Nanobody variants against the UPF0102 protein Niako_0418

The target was Niako_0418, a protein of the UPF0102 family. Its binding site comprised one face of a helix and the neighbouring strands and loops. All structures and outcomes here were predicted computationally, and none was tested experimentally.

Target sequence: MSYQHHDTGKKGEDMAVDYLQQQRFTILDRNWRYARFEVDVIASRDQVLHIIEVKTRTNLLFGYPEESVSKKKINSMIRSADAYMRKNPQWRQVQFNILSITLLKDQPPEFFFIEDVYL

Starting nanobody: QVQLQESGGGLVQPGGSLRLSCAASGFQFNRFLMSWVRQAPGKGLEVVSDIAPFGYNEYYADSVRGRFTISRDNAKNTLYLQMNSLKPEDTAVYYCAKPGDGGLFELDYYRGPGTQVTVSS

Residues are numbered sequentially along each chain, not by an antibody scheme. In the starting model, the binder's CDR2 loop lay against the target helix around Asp82, CDR1 ran alongside target residues Arg92 to Val94, and CDR3 reached Arg92. Every mutation was made in the binder, on the best design so far, called the incumbent.

1. Ala52Lys replaced a small CDR2 residue that rested against target Asp82. The mutation was predicted to weaken binding greatly and was dropped. No reliable complex emerged. Although lysine could in principle pair with aspartate, there was probably too little room for its long side chain.

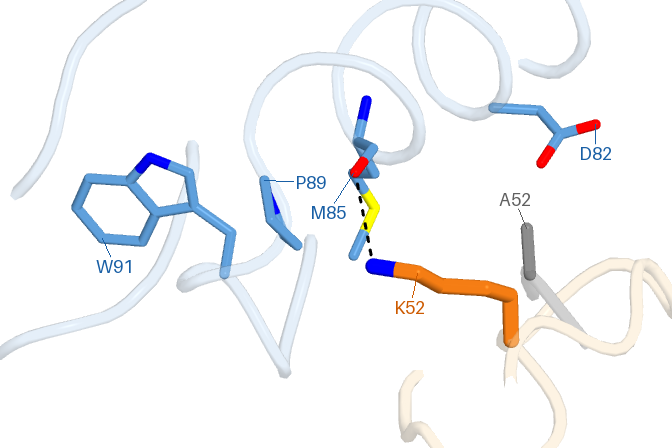
Ala52Lys, with the old side chain in gray, the new one in orange, and target Asp82, Met85, Pro89 and Trp91 in blue. Only one of the repeated predictions is pictured each time, with dashes for its possible hydrogen bonds; the description keeps to bonds found in a majority of the models.

2. Phe54Gly, Tyr56Glu and Tyr109Met were combined. Phe54 had contacted target Ile78, Asp82 and Phe96, Tyr56 had covered Ile78, Arg79 and Asp82, and Tyr109 had hydrogen-bonded to Arg92. Predicted binding weakened sharply, and the incumbent stayed. The binder's placement became uncertain. Removing aromatic surface and putting an acid near Asp82 were both plausible causes, but their effects could not be separated.

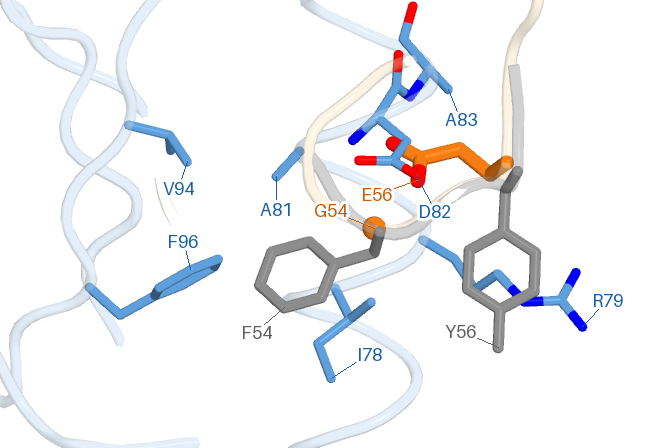
Tyr56Glu and Phe54Gly, overlaid on the incumbent's pose, near target Ile78, Arg79, Asp82 and Phe96.

3. Tyr56Thr changed only the CDR2 tyrosine lying across target Ile78, Arg79 and Asp82. It was predicted to weaken binding and was not kept. The mutant had no dependable pose, perhaps because a short, branched threonine could not cover the helix as the ring had.

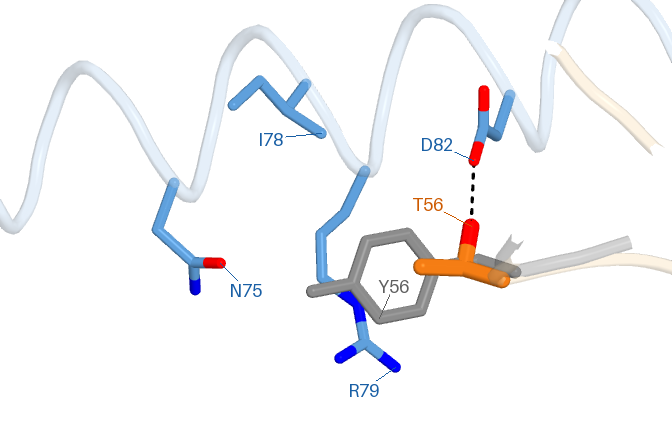
Tyr56Thr beside target Asn75, Ile78, Arg79 and Asp82.

4. Tyr59Gln altered a CDR2 residue that only grazed target Arg86. Predicted binding was essentially unchanged, so the incumbent remained. Gln59 made no lasting target contact, while binder Leu104 gained one with target Gln47. Position 59 appeared too peripheral to matter much.

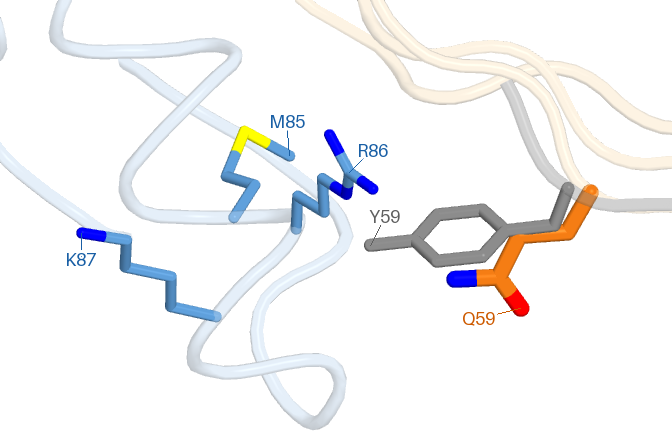
Tyr59Gln near target Met85, Arg86 and Lys87.

5. Asn57Ala removed a CDR2 amide that hydrogen-bonded to the backbone of target Asp82 and lay against Asp82 and Arg86. The mutation was predicted to strengthen binding greatly, and this mutant became the incumbent. Ala57 kept only the Arg86 contact, so the contacts alone did not explain the gain. The asparagine may have crowded the helix, or cost more to strip of water than its hydrogen bond repaid.

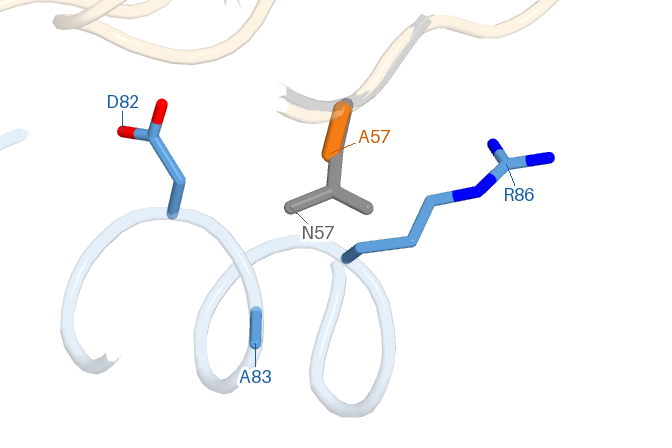
Asn57Ala with target Asp82, Ala83 and Arg86.

6. Leu33Ala, Glu58Ala and Phe105Asp spanned all three CDRs. Leu33 had leaned on target Arg92 and shared a backbone hydrogen bond with it, Glu58 had skimmed Arg86, and Phe105 had lacked a stable target contact. Together they strengthened predicted binding, and all were carried forward. Ala33 retained the leucine's interactions, Ala58 remained marginal, and Asp105 had no regular partner. Target Arg92 lost its hydrogen bond to binder Tyr109 but gained one to Ser35 and a salt bridge to Asp50. A smaller residue at 33 may have opened access to these partners, though no mutant isolated that change.

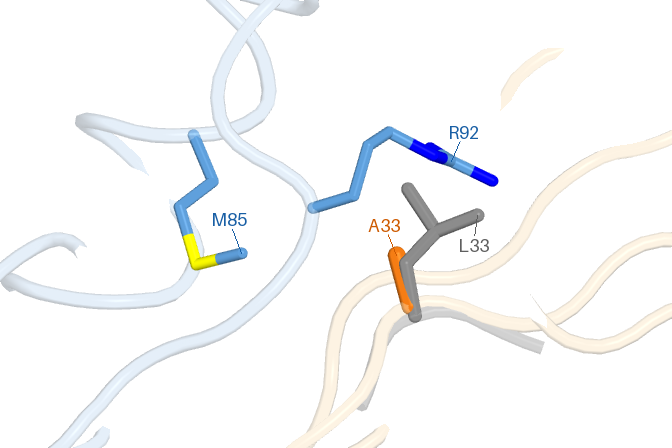
Leu33Ala next to target Met85 and Arg92.

7. Asp50Thr, Ala58Leu and Tyr59Asn all fell in CDR2. Asp50 had formed the salt bridge with target Arg92, while the other two had brushed Arg86. Binding was predicted to be far weaker, and the set was discarded. No trustworthy pose remained. Losing the charge opposite Arg92 was one possible cause, but the other mutations could also have contributed.

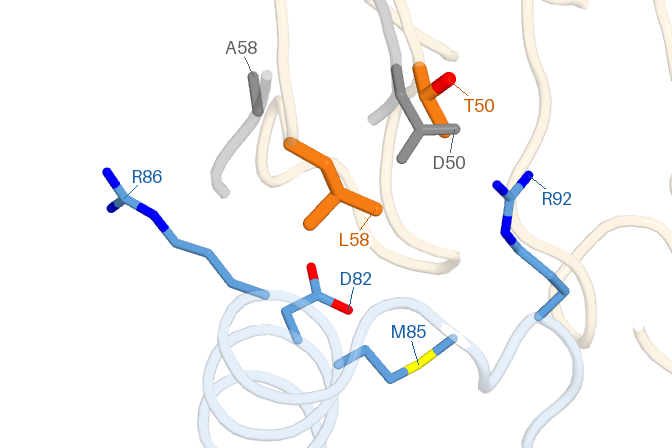
Ala58Leu and Asp50Thr with target Asp82, Met85, Arg86 and Arg92.

8. Pro53Asn, Pro99Gln and Gly103Asn introduced amides into CDR2 and CDR3. Pro53 had nestled against target Met85 and Val94, Pro99 had met Arg92, and Gly103 had just reached Gln47. The incumbent held, as predicted binding weakened severely. The complex was poorly defined. Replacing the prolines may have cost both nonpolar contact and loop rigidity.

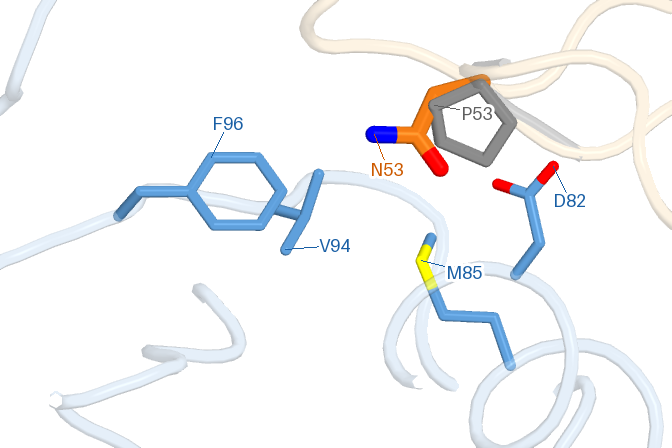
Pro53Asn, overlaid on the incumbent's pose, among target Asp82, Met85, Val94 and Phe96.

9. Pro53Tyr put a large aromatic residue where proline met target Met85 and Val94. This was predicted to weaken binding greatly and was rejected. The binder could not be placed with confidence, suggesting that the site needed proline's compact shape or its constraint on the backbone.

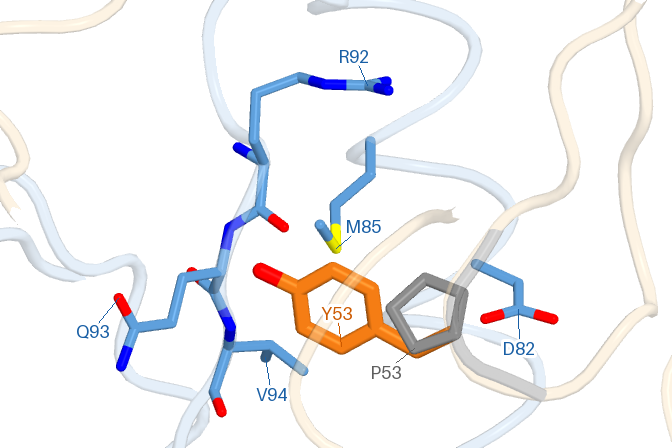
Pro53Tyr, superimposed on the incumbent's pose, near target Met85, Arg92 and Val94.

10. Gln28Arg, Ala52Asn and Tyr56Ser came together. Gln28 in CDR1 had lightly touched target Asp116, Ala52 had abutted Asp82, and Tyr56 had spanned Ile78, Arg79 and Asp82. Predicted binding was much weaker, and none was kept. Arg28 formed a salt bridge with target Asp116 and hydrogen bonds to the backbones of Asp116, Tyr118 and Leu119, and binder Arg31 also bonded to the Tyr118 backbone. Asn52 and Ser56 hydrogen-bonded to target Asp82, and binder Phe54 gained contact with Ala81 and Met85. However, the backbone of binder residues 54 to 56 lost its hydrogen bonds to Asp82. The new interactions apparently could not make up for that arrangement and the missing tyrosine ring.

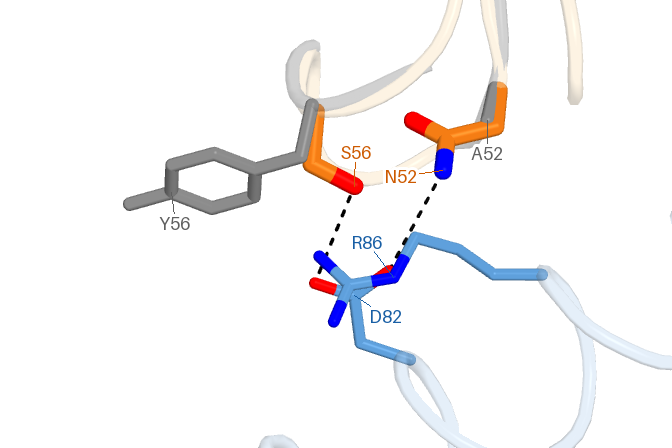
Tyr56Ser and Ala52Asn near target Asp82 and Arg86, with the incumbent laid onto the mutant's pose.

11. Tyr59Arg placed a positive charge where tyrosine had made glancing contact with target Arg86. It left predicted binding about the same and was not adopted. Arg59 lay against target Arg86 and Pro89, close to the like charges of Arg86 and Arg92. Added contact and repulsion may have cancelled, or the position may simply have contributed little, as glutamine had suggested.

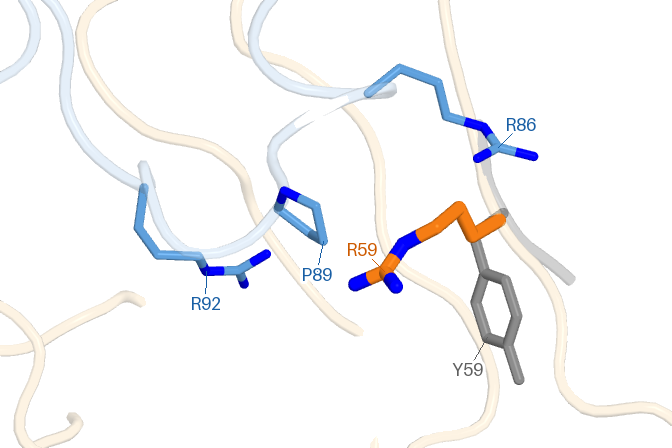
Tyr59Arg beside target Arg86, Pro89 and Arg92.

12. Gln28Arg, Pro53Ala and Tyr56Ser replaced residues that had, respectively, grazed target Asp116, contacted Met85 and Val94, and covered Ile78, Arg79 and Asp82. The combination was predicted to weaken binding greatly, leaving the incumbent in place. No clear binding mode emerged. The CDR2 mutations were the likelier causes, since both altered central contacts.

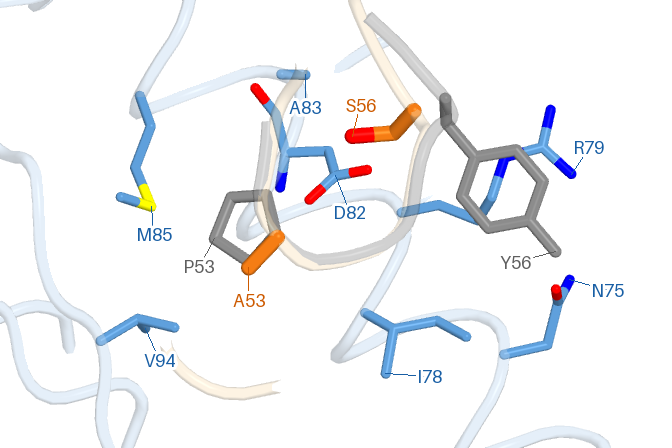
Tyr56Ser and Pro53Ala, overlaid on the incumbent's pose, with target Ile78, Arg79, Asp82, Met85 and Val94.

13. Pro53His, Tyr59Ala and Gly103Tyr changed the proline against target Met85 and Val94, along with residues at the fringes of Arg86 and Gln47. Modelled binding weakened drastically, and the mutant was set aside. Its pose was unreliable. Losing Pro53 might have been enough, given mutant 9, although histidine was not tested alone.

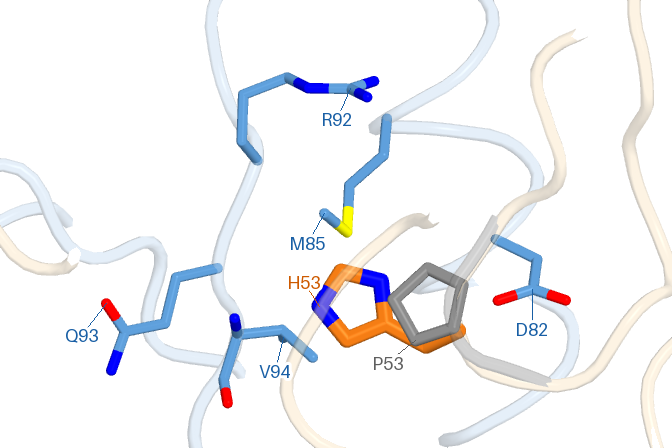
Pro53His, placed on the incumbent's pose, near target Asp82, Met85 and Val94.

14. Tyr56Gln exchanged the ring over target Ile78, Arg79 and Asp82 for a flexible amide. A large loss of binding strength was predicted, so tyrosine stayed. As with threonine, no convincing complex formed in the model, pointing to a need for a broad, flat side chain against the helix.

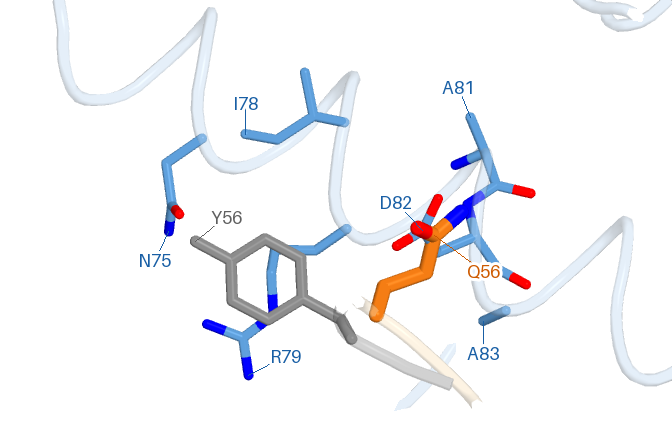
Tyr56Gln, overlaid on the incumbent's pose, beside target Ile78, Arg79 and Asp82.

15. Arg31Phe replaced the CDR1 residue that formed a salt bridge with target Asp116 and a backbone hydrogen bond with Val94. It was predicted to weaken binding severely and was dropped. The binder's position became uncertain. Phenylalanine could in principle keep the backbone bond, so the lost charge pair or the ring's bulk was the likelier cause.

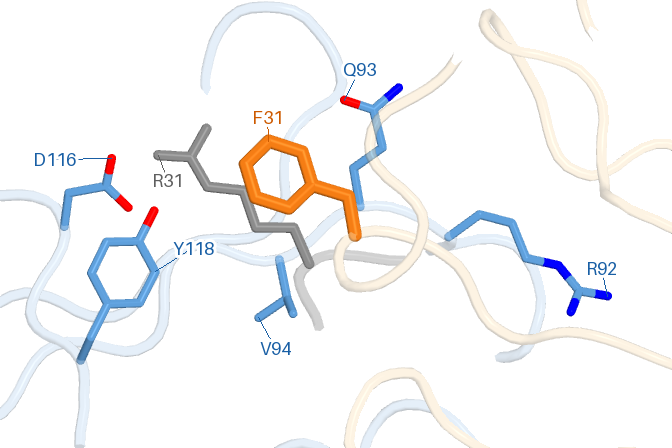
Arg31Phe with target Gln93, Val94, Asp116 and Tyr118.

16. Gly103Ser added a small polar side chain where CDR3 skimmed target Gln47. The mutation was predicted to strengthen binding and joined the incumbent. Ser103 itself only brushed target Gln47 and Arg92, but its neighbours engaged: the backbones of Gly102 and Asp105 hydrogen-bonded to target Gln93 and Arg92, respectively, and Leu104 settled against Trp91. Binder Ser35 and Asp50 lost their bonds to Arg92. Serine probably acted indirectly, by favoring a different loop shape.

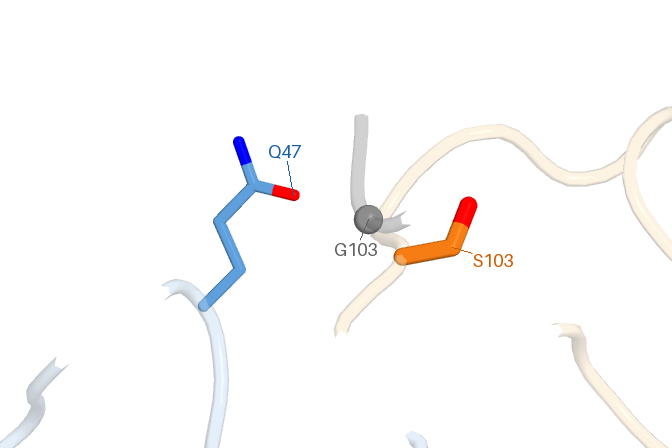
Gly103Ser near target Gln47.

17. Ser103Leu enlarged the residue at the edge of target Gln47 and Arg92. Predicted binding weakened, and serine was retained. Leu103 pressed against Gln47, but the interactions just gained by binder Gly102, Leu104 and Asp105 disappeared, and target Arg92 returned to binder Ser35 and Asp50. Leucine, like glycine, seemed not to support the loop shape seen with serine.

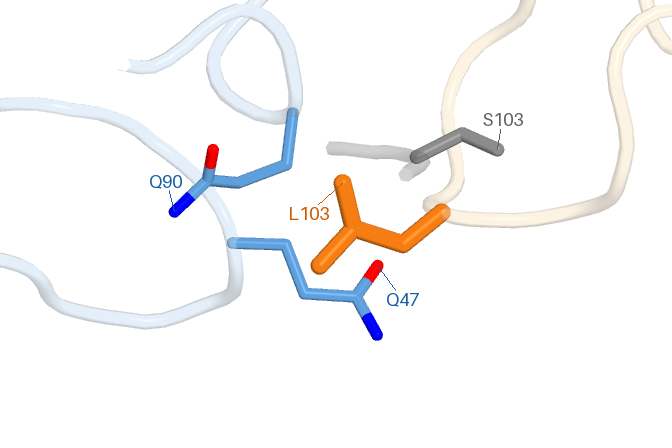
Ser103Leu beside target Gln47 and Gln90.

18. Pro53Ala substituted a methyl group for the ring contacting target Met85 and Val94. Binding was predicted to weaken greatly, and the incumbent stood. Even this small nonpolar residue gave no dependable pose, implying that the ring or its backbone restraint mattered beyond small size.

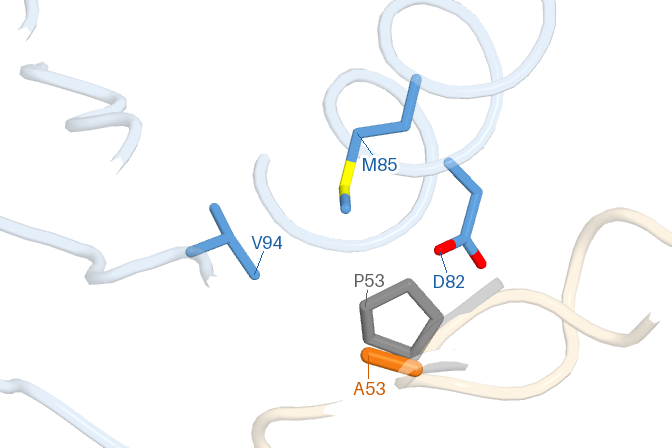
Pro53Ala with target Asp82, Met85 and Val94.

19. Pro53Tyr again replaced the proline against target Met85 and Val94, now in a binder carrying Ser103. It was predicted to weaken binding sharply and was not kept. The pose was once more unresolved, so the added CDR3 contacts apparently could not compensate for disturbing CDR2.

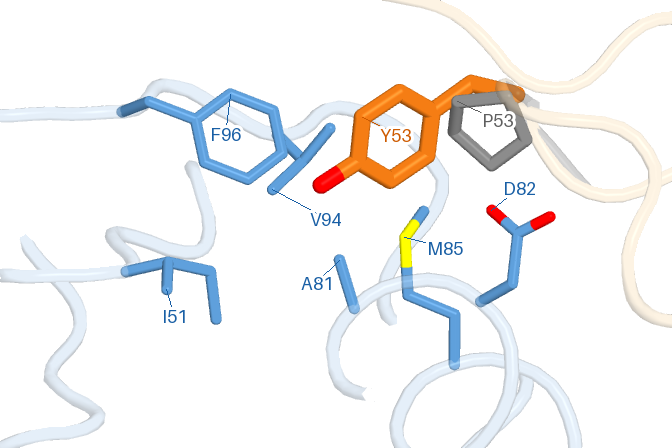
Pro53Tyr, overlaid on the incumbent's pose, among target Asp82, Met85, Val94 and Phe96.

The best design was mutant 16, carrying Leu33Ala, Asn57Ala, Glu58Ala, Gly103Ser and Phe105Asp. It was predicted to bind far more strongly than the starting nanobody, with a confidently modelled interface.

Final sequence: QVQLQESGGGLVQPGGSLRLSCAASGFQFNRFAMSWVRQAPGKGLEVVSDIAPFGYAAYYADSVRGRFTISRDNAKNTLYLQMNSLKPEDTAVYYCAKPGDGSLDELDYYRGPGTQVTVSS

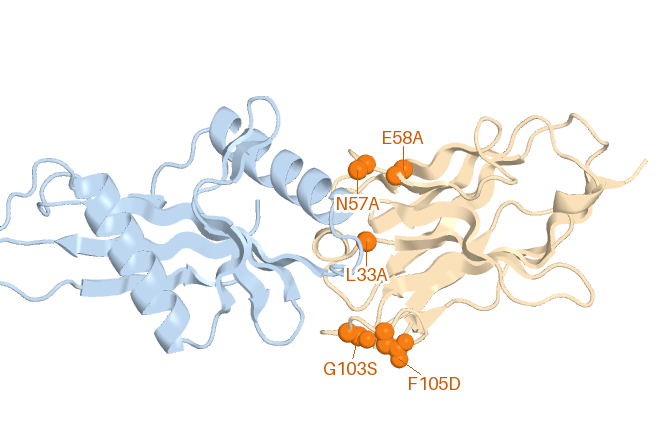
The final complex, with the target in pale blue, the binder in pale orange, and side chains that differ from the start as orange spheres.

The predictions favored a CDR2 that fitted closely against the target helix, with the backbone of binder residues 54 to 56 hydrogen-bonded to target Asp82. That fit went with proline at 53 against target Met85 and Val94, an aromatic ring at 56, and small side chains at 52 and 57. Binder Phe54 probably contributed too, although it was never mutated alone. In CDR1, they favored arginine at 31 opposite target Asp116, alongside backbone pairing with Arg92 and Val94. In CDR3, serine at 103 was preferred, with binder Leu104 against target Gln47 and Trp91 and the backbones of binder Asp105 and Asp108 bonded to target Arg92. The binder's Ala33, Ala58 and Asp105 were supported only as a group, and position 59 tolerated glutamine or arginine. The predictions argued against replacing Pro53, shrinking Tyr56, enlarging Ala52, swapping Arg31 for a hydrophobic residue, or trading the backbone bonds to target Asp82 for extra side-chain hydrogen bonds.